# Designing a nanobody against the methyltransferase RsmD

The target's only tryptophan sat on a strand at the binding site, among loops offering valines, glutamines and backbone hydrogen-bonding groups. That target was RsmD, a 16S rRNA guanine methyltransferase from a Bacillota bacterium, and the binder was a 120-residue nanobody. Nobody measured binding here: every structure and effect came from a model that predicts protein structures.

Target sequence: MRIITGTAKGHRLKSLKGQQTRPTADRVKEAVFNVLNPVIAGSHFLDLFAGTGNVGIEALSRGAEYAIFIDENPAACQVIKENLEKTRLLDRAEVYRQDARRAIEILSRRGKQFTLIFVDPPYRQGLVEPVLRLIDQNNLLVQAGWIIVESGANEQLPETVGRLSLFRRATYGDTRISYYQLGGVSPLANQRGEDRRMI

Starting nanobody: EVQLAESGGGLVEPGGSLRLSCAASGRIFSIFAMGWGRQAPGKQRELVATIYSKGSTNYVDSVKGRFTISRDNAKNTVYLQMNSLKPEDTAVYYCNAVILDPGFGPHLSWGQGTQVTVSS

A model of the two together, with the target as the first chain:
């Protein structure tokens, strides 16, 4: 995998030793970031199942203000850090070894919110809907923000989860990318980001 | 800080049109996105339309093809053109802005709201 565009263009990312998690193919990543182009600069990016950091590092390279990388595998977290150092993006990133669902709750208690959230769990483990529900319940997505879900082309994903609504879907061979946004808003949304509820 | 001022609400018959305006002032360089929400009587506020600083737009399904959001960057004003209005579009419409502060992260600002009533 390599960085396609931005300040780290052309850098080849280190992969996980031994058994590979299947990374987002370069052509799928390019298609996703073409869709994200209008919203990537200045974004606050969350990579919830970060793996090697492929997607989150691309976001930083394209001008994301900040990215948080979550992975429960300590070897993956080390690879993410090495890739961030290699691309000179470590100072705009945080890497946490944590389960994704627990990370959502911790980030919420710290008052964190994101304009873009990438969700790429191991396919066919039923993780997508519970993760989307937790993101909604914990108010991690700002209004006007997007959640991007990578899944197998044959996986059934809900059209709605709480206040989240599917608004775009694309299939690339065996991979499906689904885009969610908030359909409803909280009447008392946080104006400064210090309250853990935003919408 | 960013201040938002809405105008253009009113009473209109079903099938009619209205154009809402929202002027932004203050620290407008920190605006990530602007948009419109609405709150019907007895219901929660819902998102209607969003325009990002580079001009891309999103809509909730119930207004697609009827509503158009646009922006005049010279006037720092966002518009919502509402066509083919239905009684269920009756609500207070609120302008909003998502603001990116480097030290505090993203947060949301709302306008005061403007009433839109669709009835015969």
């Amino acid at each position: 995998m390599r960085i396609i565009t931005g300040t780290a263009k052309g850098h080849r990312l280190k992969s996980l030793k031994g058994q590979q998690t299947r990374p987002t193919a370069d052509r799928v990543k390019e298609a996703v970031f073409n869709v994200l182009n209008p919203v990537i600069a200045g974004s606050h990016f969350l990579d919830l199942f970060a793996g090697t950091g492929n997607v989150g590092i691309e976001a930083l390279s394209r001008g994301a203000e900040y990215a948080i990388f979550i992975d429960e595998n300590p070897a993956a977290c080390q690879v993410i850090k090495e890739n961030l150092e290699k691309t000179r993006l470590l100072d705009r990133a945080e890497v946490y070894r944590q389960d994704a669902r627990r990370a959502i709750e911790i980030l919420s208690r710290r008052g964190k919110q994101f304009t873009l959230i990438f969700v790429d769990p191991p396919y066919r483990q039923g993780l997508v809907e519970p993760v989307l529900r937790l993101i909604d319940q914990n108010n991690l997505l700002v209004q006007a923000g997007w959640i991007i879900v990578e899944s197998g082309a044959n996986e059934q994903l809900p059209e709605t989860v709480g206040r989240l609504s599917l608004f775009r879907r694309a299939t690339y061979g065996d991979t499906r990318i689904s885009y969610y946004q908030l359909g409803g808003v909280s009447p008392l949304a946080n104006q400064r980001g210090e309250d853990r509820r935003m919408i | 800080e960013v201040q938002l001022a809405e105008s253009g609400g009113g009473l209109v018959e079903p099938g009619g049109s209205l154009r809402l305006s929202c002027a932004a002032s203050g620290r407008i360089f920190s605006i990530f996105a602007m948009g419109w929400g609405r709150q019907a009587p007895g219901k929660q506020r819902e998102l209607v339309a969003t325009i990002y600083s580079k001009g891309s737009t999103n809509y909730v399904d119930s207004v697609k093809g009827r509503f158009t959001i646009s922006r005049d960057n010279a006037k720092n004003t966002v518009y919502l053109q509402m066509n083919s209005l239905k009684p269920e579009d009756t609500a207070v419409y609120y302008c909003n802005a998502v603001i990116l502060d480097p030290g505090f992260g993203p947060h949301l600002s709302w306008g005061q709201g403007t009433q839109v009533t669709v009835s015969s």

Residues are numbered sequentially along each chain, without an antibody numbering scheme. At the start, the binder's F32, in CDR1, lay against target V39 and T115. Its Y52, in CDR2, hydrogen-bonded to the tryptophan, W146, and to the backbone of target A144. In CDR3, P106 nestled among target H44, Q113, T115 and V142, while several CDR3 and framework residues gathered around target Q143.

Each candidate made one or two replacements in the template, meaning the best design up to that point. All replacements were on the binder.

1. N58S/L100H produced a large predicted loss. In the template, N58 of CDR2 had only grazed target W146, F167 and Q181, while L100 of CDR3 rested on target G42. Shortening the first and putting a polar ring at the second left the nanobody without a reliable placement. The two effects could not be separated, and the starting design remained the template.

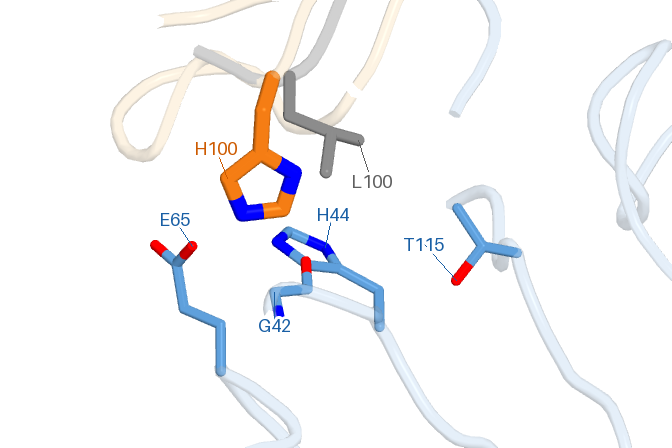
L100H near target G42, H44, E65 and T115, with the old side chain in gray, the new one in orange and target residues in blue. Here and below, any dashes link polar atoms that lie close in one sampled model; the text counts only contacts that most of the models share.

2. Y59L/N96R was predicted to destabilize the complex. Binder Y59, in CDR2, had been marginal, just reaching target Q181, but N96 in CDR3 had formed a hydrogen bond with target Q143. The candidate's position on the target was uncertain. A long, charged arginine may have fitted poorly where a compact amide had been, although the leucine could also have contributed.

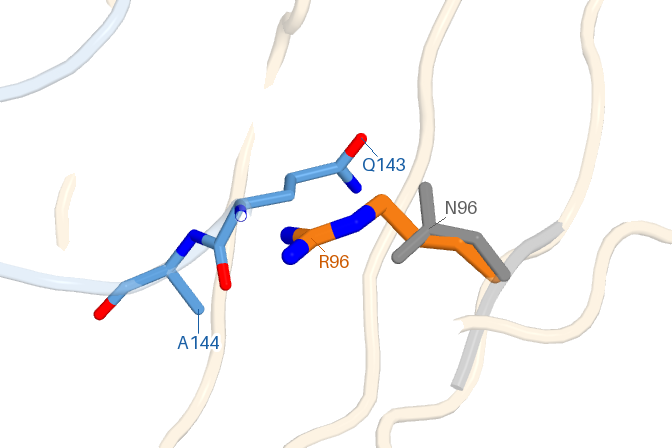
N96R laid onto the template's pose, beside target Q143 and A144.

3. Y59S left the prediction essentially unchanged. Serine gave up the tyrosine's faint contact with target Q181, and framework W110 stopped leaning on target Q143. Removing a whole aromatic ring at so little cost suggested that this CDR2 position carried little of the interface. The template was kept.

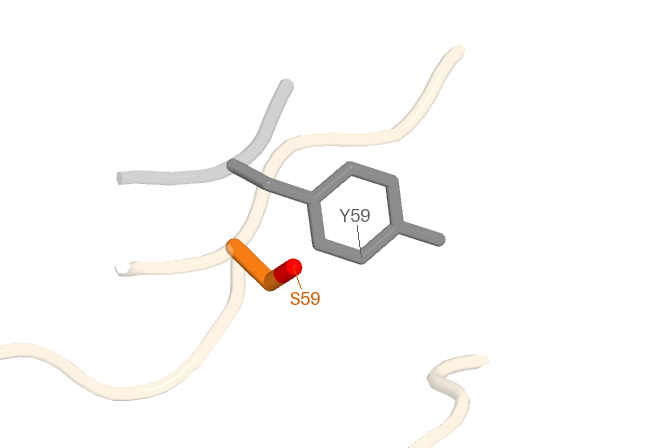
Y59S, with no target residue close enough to be drawn.

4. H107Y/L108D, in CDR3, brought a predicted gain. Leucine had simply rested against target Q143, whereas aspartate kept that contact and added a hydrogen bond to its backbone, as suits a carboxylate beside a loop's amide groups. Binder Y107 lightly brushed target Q113 and V142, where histidine had brushed G193. The nanobody shifted, and its N96 lost the hydrogen bond to Q143. The new backbone bond was a plausible source of the gain, but neither replacement was tested alone. Both entered the template.

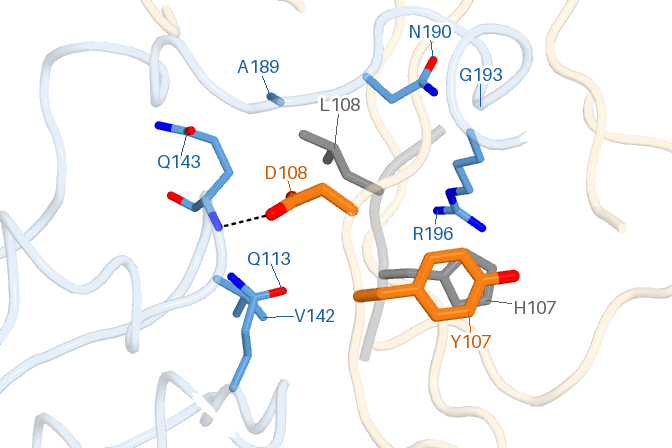
L108D and H107Y with nearby target residues, including Q113, V142 and Q143.

5. With P106N came a large predicted loss. This CDR3 proline had fitted against target H44, Q113, T115 and V142, and with asparagine there the model found no dependable arrangement of the two proteins. A polar amide needs hydrogen-bond partners when it is shielded from water, and this snug spot may not have supplied them.

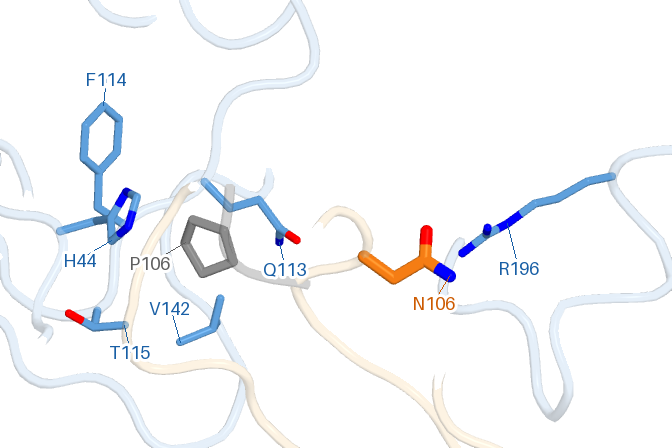
P106N overlaid on the template's pose, among target H44, Q113, T115 and V142.

6. L100S/D108T was predicted to be about neutral. Binder S100 exchanged leucine's packing on target G42 for hydrogen bonds to the G42 backbone and to H44. Binder T108 stayed against target Q143 but lost the backbone bond. As the nanobody moved, its V98, F104 and W110 picked up target Q143, R196 and N190, respectively. What was added may have offset what was lost, and neither replacement was carried forward.

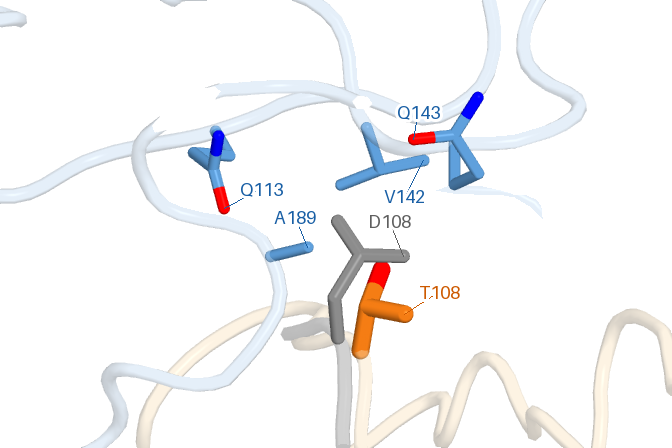
D108T beside target Q113, V142, Q143 and A189.

7. F32I/Y107F was predicted to destabilize the complex severely, and no trustworthy pose emerged. Binder F32 had laid its ring against target V39 and T115, while Y107 had only skimmed target Q113 and V142. Trading a flat ring for a branched side chain looked more disruptive than removing a peripheral hydroxyl, but this pair alone could not establish that.

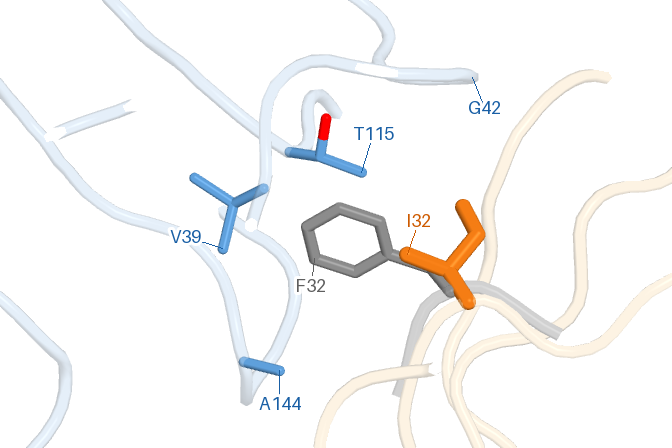
F32I with target V39, G42, T115 and A144.

8. F104W made no appreciable difference to the prediction. The CDR3 phenylalanine had scarcely reached target G111. The larger tryptophan lay against target R196, and binder W110 gained a contact with target N190. Aromatic rings often pair well with arginine, but these extra contacts near the target's C-terminus brought no evident benefit, so F104 stayed.

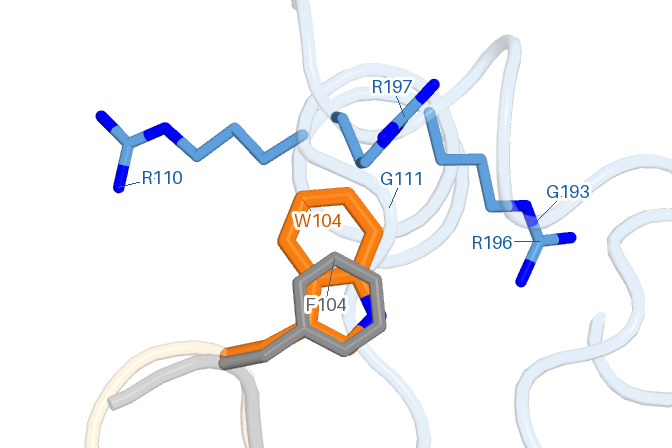
F104W near target R110, G111, G193, R196 and R197.

9. Y107M resulted in a predicted loss. Methionine retained the tyrosine's glancing contact with target Q113 but not the one with V142, while binder N96 settled against target Q143. Such small changes did not readily explain the outcome. Perhaps the rigid ring helped arrange CDR3 in a way that a flexible chain could not.

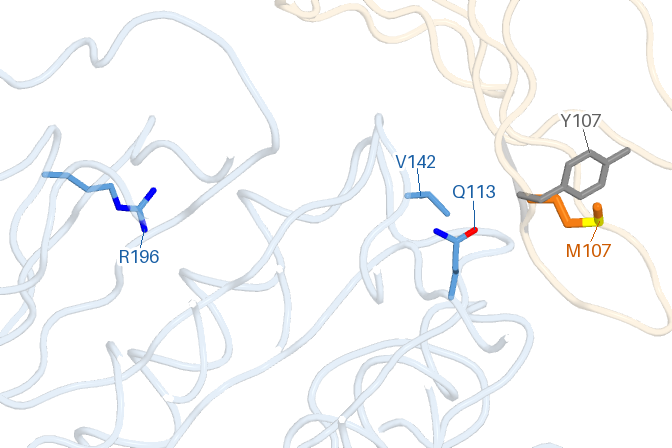
Y107M alongside target Q113, V142 and R196.

10. For K54G/P106A, the predicted loss was large. Binder K54, in CDR2, had made only fleeting contact with target N37, P38 and A41, while P106 occupied the patch around target H44. The candidate could not be placed with confidence. Introducing glycine and removing proline can each loosen a loop, so either replacement, or the combination, might have been responsible.

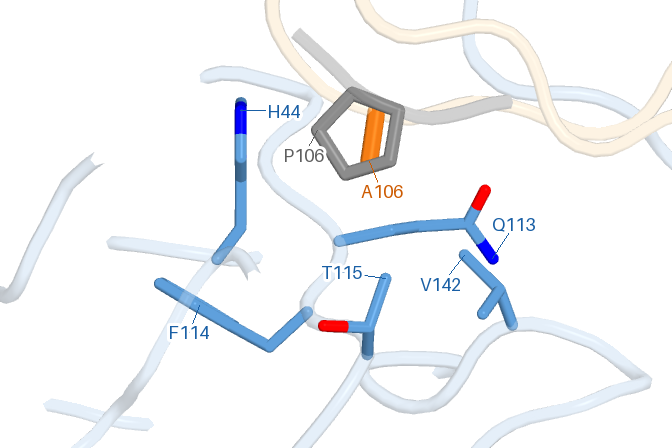
P106A among target H44, Q113, F114, T115 and V142.

11. L100T/P106A was predicted to stabilize the complex. Binder T100 packed against target H44, where leucine had used G42. Binder A106 kept only H44 from the proline's partners, and Y107 gained a contact with target R192. Proline was therefore not essential, at least with threonine at position 100. This suggested that candidate 10 had suffered from K54G, or that alanine needed the threonine alongside it. The pair was adopted into the template.

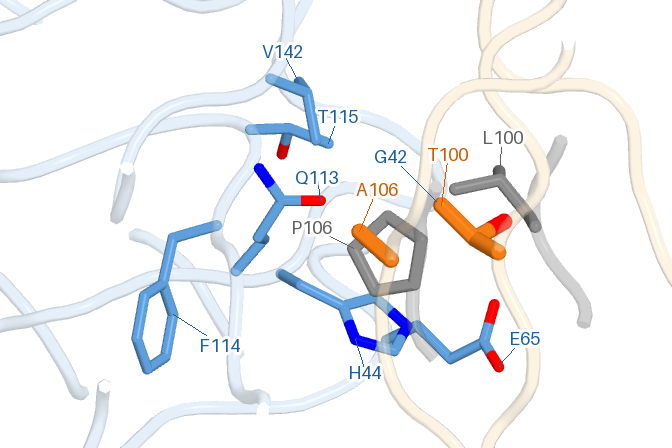
P106A and L100T with target residues including G42, H44, E65 and T115.

12. F104Y caused a large predicted loss. In this template, binder F104 only grazed target R192, yet adding one hydroxyl left the complex without a convincing pose. The contacts offered no explanation, and bulk alone seemed an unlikely cause, since the previous template had tolerated tryptophan here.

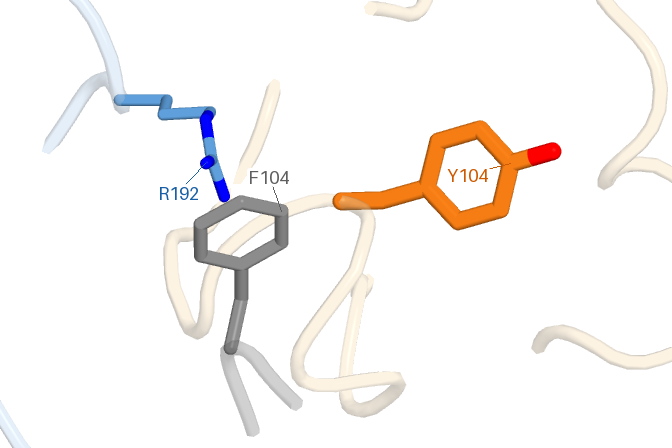
F104Y superimposed on the template's pose, near target R192.

13. F32I, now on its own, was predicted to destabilize the complex sharply. The binder's phenylalanine had spanned target V39, S43 and T115, whereas isoleucine reached only T115. Hydrophobicity was apparently not enough, and the position seemed to need a ring's breadth to cover both target loops. That also made F32I a likely contributor to the loss in candidate 7.

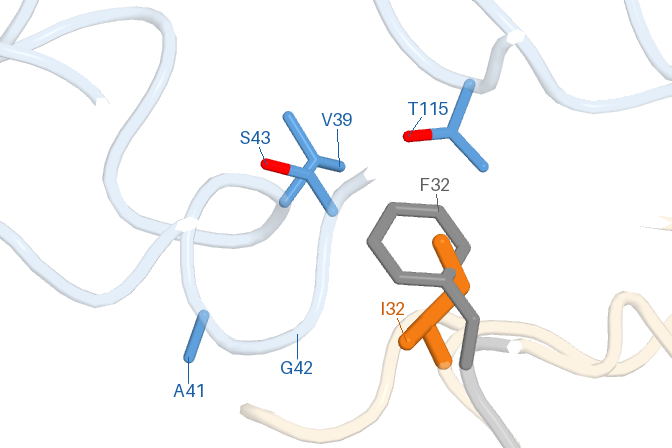
F32I facing target V39, A41, G42, S43 and T115.

14. Y107D gave a predicted loss. The binder's tyrosine had rested against target R192, but aspartate made only slight contact with target Q113 and V142. Despite the opposite charges, no salt bridge to the arginine appeared. As with methionine, the result was consistent with a preference for tyrosine's broad surface here.

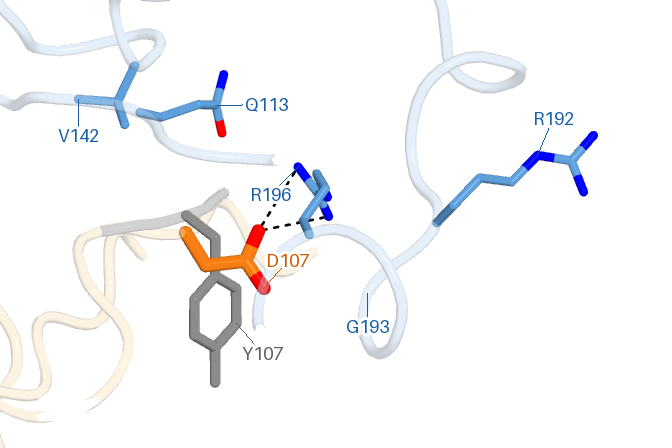
Y107D with target Q113, V142, R192, G193 and R196.

15. Y52V/Y107R was predicted to destabilize the complex. Binder Y52 had packed against target V39 and A144 and hydrogen-bonded to W146 and the A144 backbone. Valine, short and lacking a hydroxyl, merely brushed target P38 and V39. Binder R107 also lost the tyrosine's contact with target R192. New packing of binder T50 on target A144 and binder N96 on target Q143 did not compensate. With two tyrosines removed together, the cost of each remained unknown.

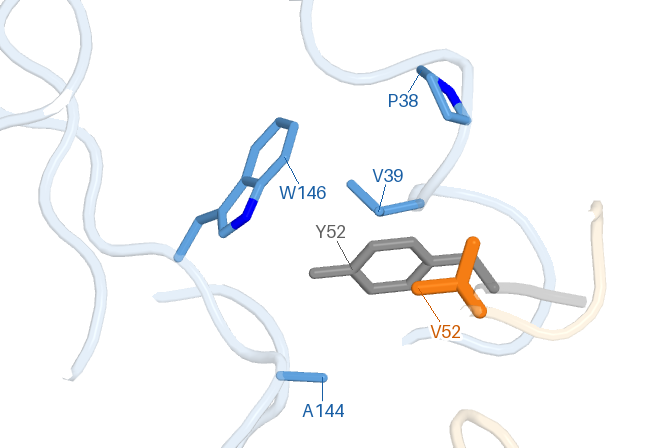
Y52V beside target P38, V39, A144 and W146.

16. F32Y delivered a predicted gain. Tyrosine preserved the ring's contacts with target V39, S43 and T115, added G42, and formed a hydrogen bond to the V39 backbone. The benefit probably came from keeping the aromatic shape while offering a hydroxyl to an available backbone group in the target loop. This candidate became the template.

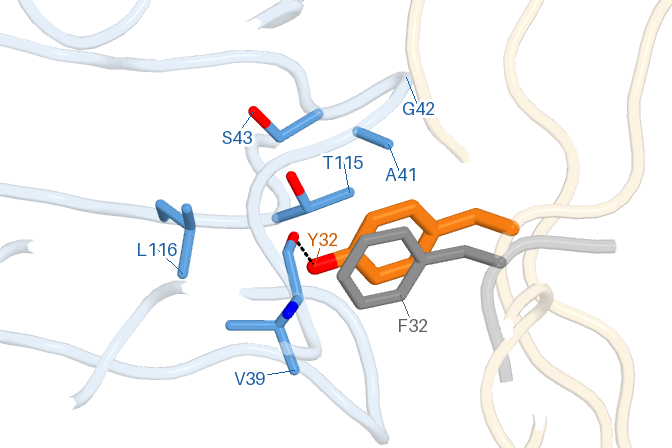
F32Y with target V39, A41, G42, S43, T115 and L116.

17. G103R left the predicted stability about where it was. Neither glycine nor arginine made a lasting contact with the target from this CDR3 position. The added side chain presumably pointed into solvent, where size and charge mattered little, and it was not retained.

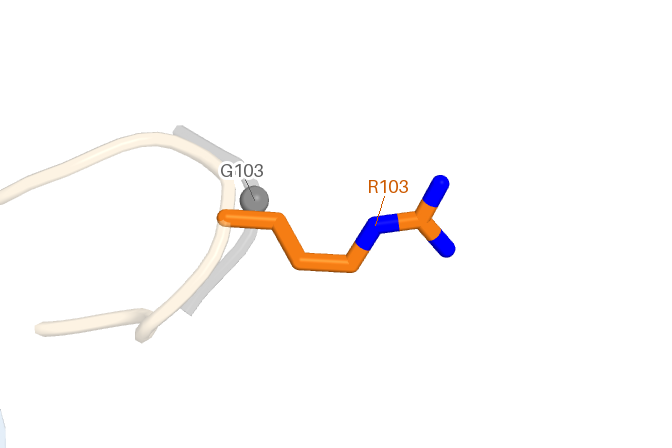
G103R, with no target residue near enough to appear.

18. Y32K led to a large predicted loss. The binder's tyrosine had covered target V39, G42, S43 and T115 and bonded to the V39 backbone, but the lysine version had no reliable placement. Lysine can donate hydrogen bonds too, yet its flexible, charged chain was probably a poor substitute for a ring on this uncharged patch.

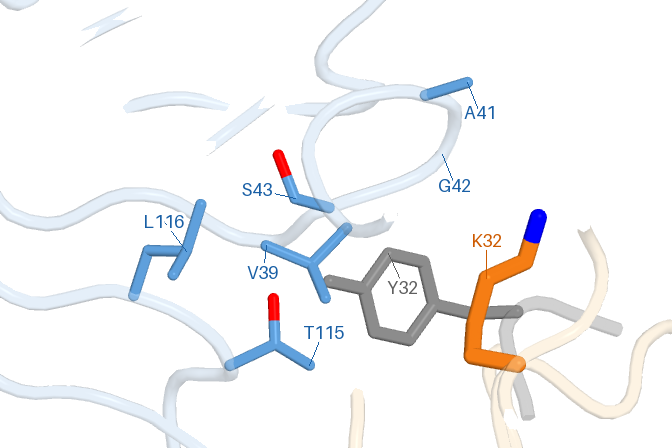
Y32K near target V39, A41, G42, S43, T115 and L116.

The best design overall was candidate 16, carrying F32Y/L100T/P106A/H107Y/L108D. It represented a large predicted gain over the start, and its interface was modelled with confidence.

Final nanobody: EVQLAESGGGLVEPGGSLRLSCAASGRIFSIYAMGWGRQAPGKQRELVATIYSKGSTNYVDSVKGRFTISRDNAKNTVYLQMNSLKPEDTAVYYCNAVITDPGFGAYDSWGQGTQVTVSS

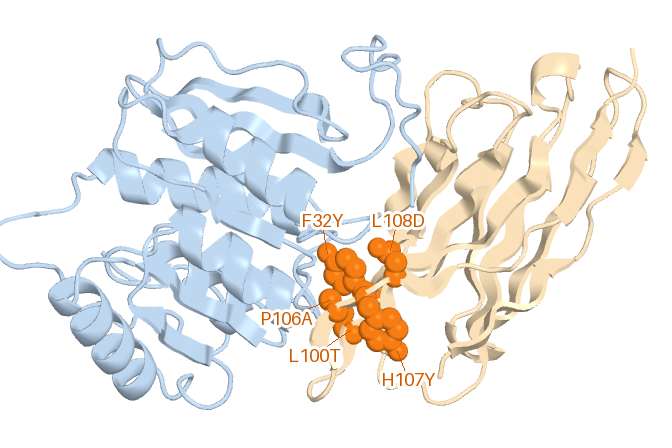
The whole final complex, with the target in pale blue, the binder in pale orange and side chains that differ from the start as orange spheres.

Against this target, the predictions favored side chains that combined packing with a hydrogen bond to loop backbone. The clearest case was tyrosine at binder position 32, covering target V39, G42, S43 and T115 while bonding to V39. Binder Y52 followed the same pattern at target A144 and also bonded to W146, and binder D108 did so at target Q143, although both positions were only changed in pairs.

Around target H44, the predictions favored the compact pairing of binder T100 and A106, with tyrosine next door at 107. The remaining modelled contacts joined binder L47 and W110 to target Q143, binder V98 to V142 and binder P102 to E65, with a hydrogen bond from binder N58 to target Q181.

Little came of serine at binder position 59, arginine at 103 or tryptophan at 104. The replacements to avoid, according to the predictions, were isoleucine or lysine at 32, asparagine at 106, methionine or aspartate at 107 and, for reasons the contacts did not reveal, tyrosine at 104.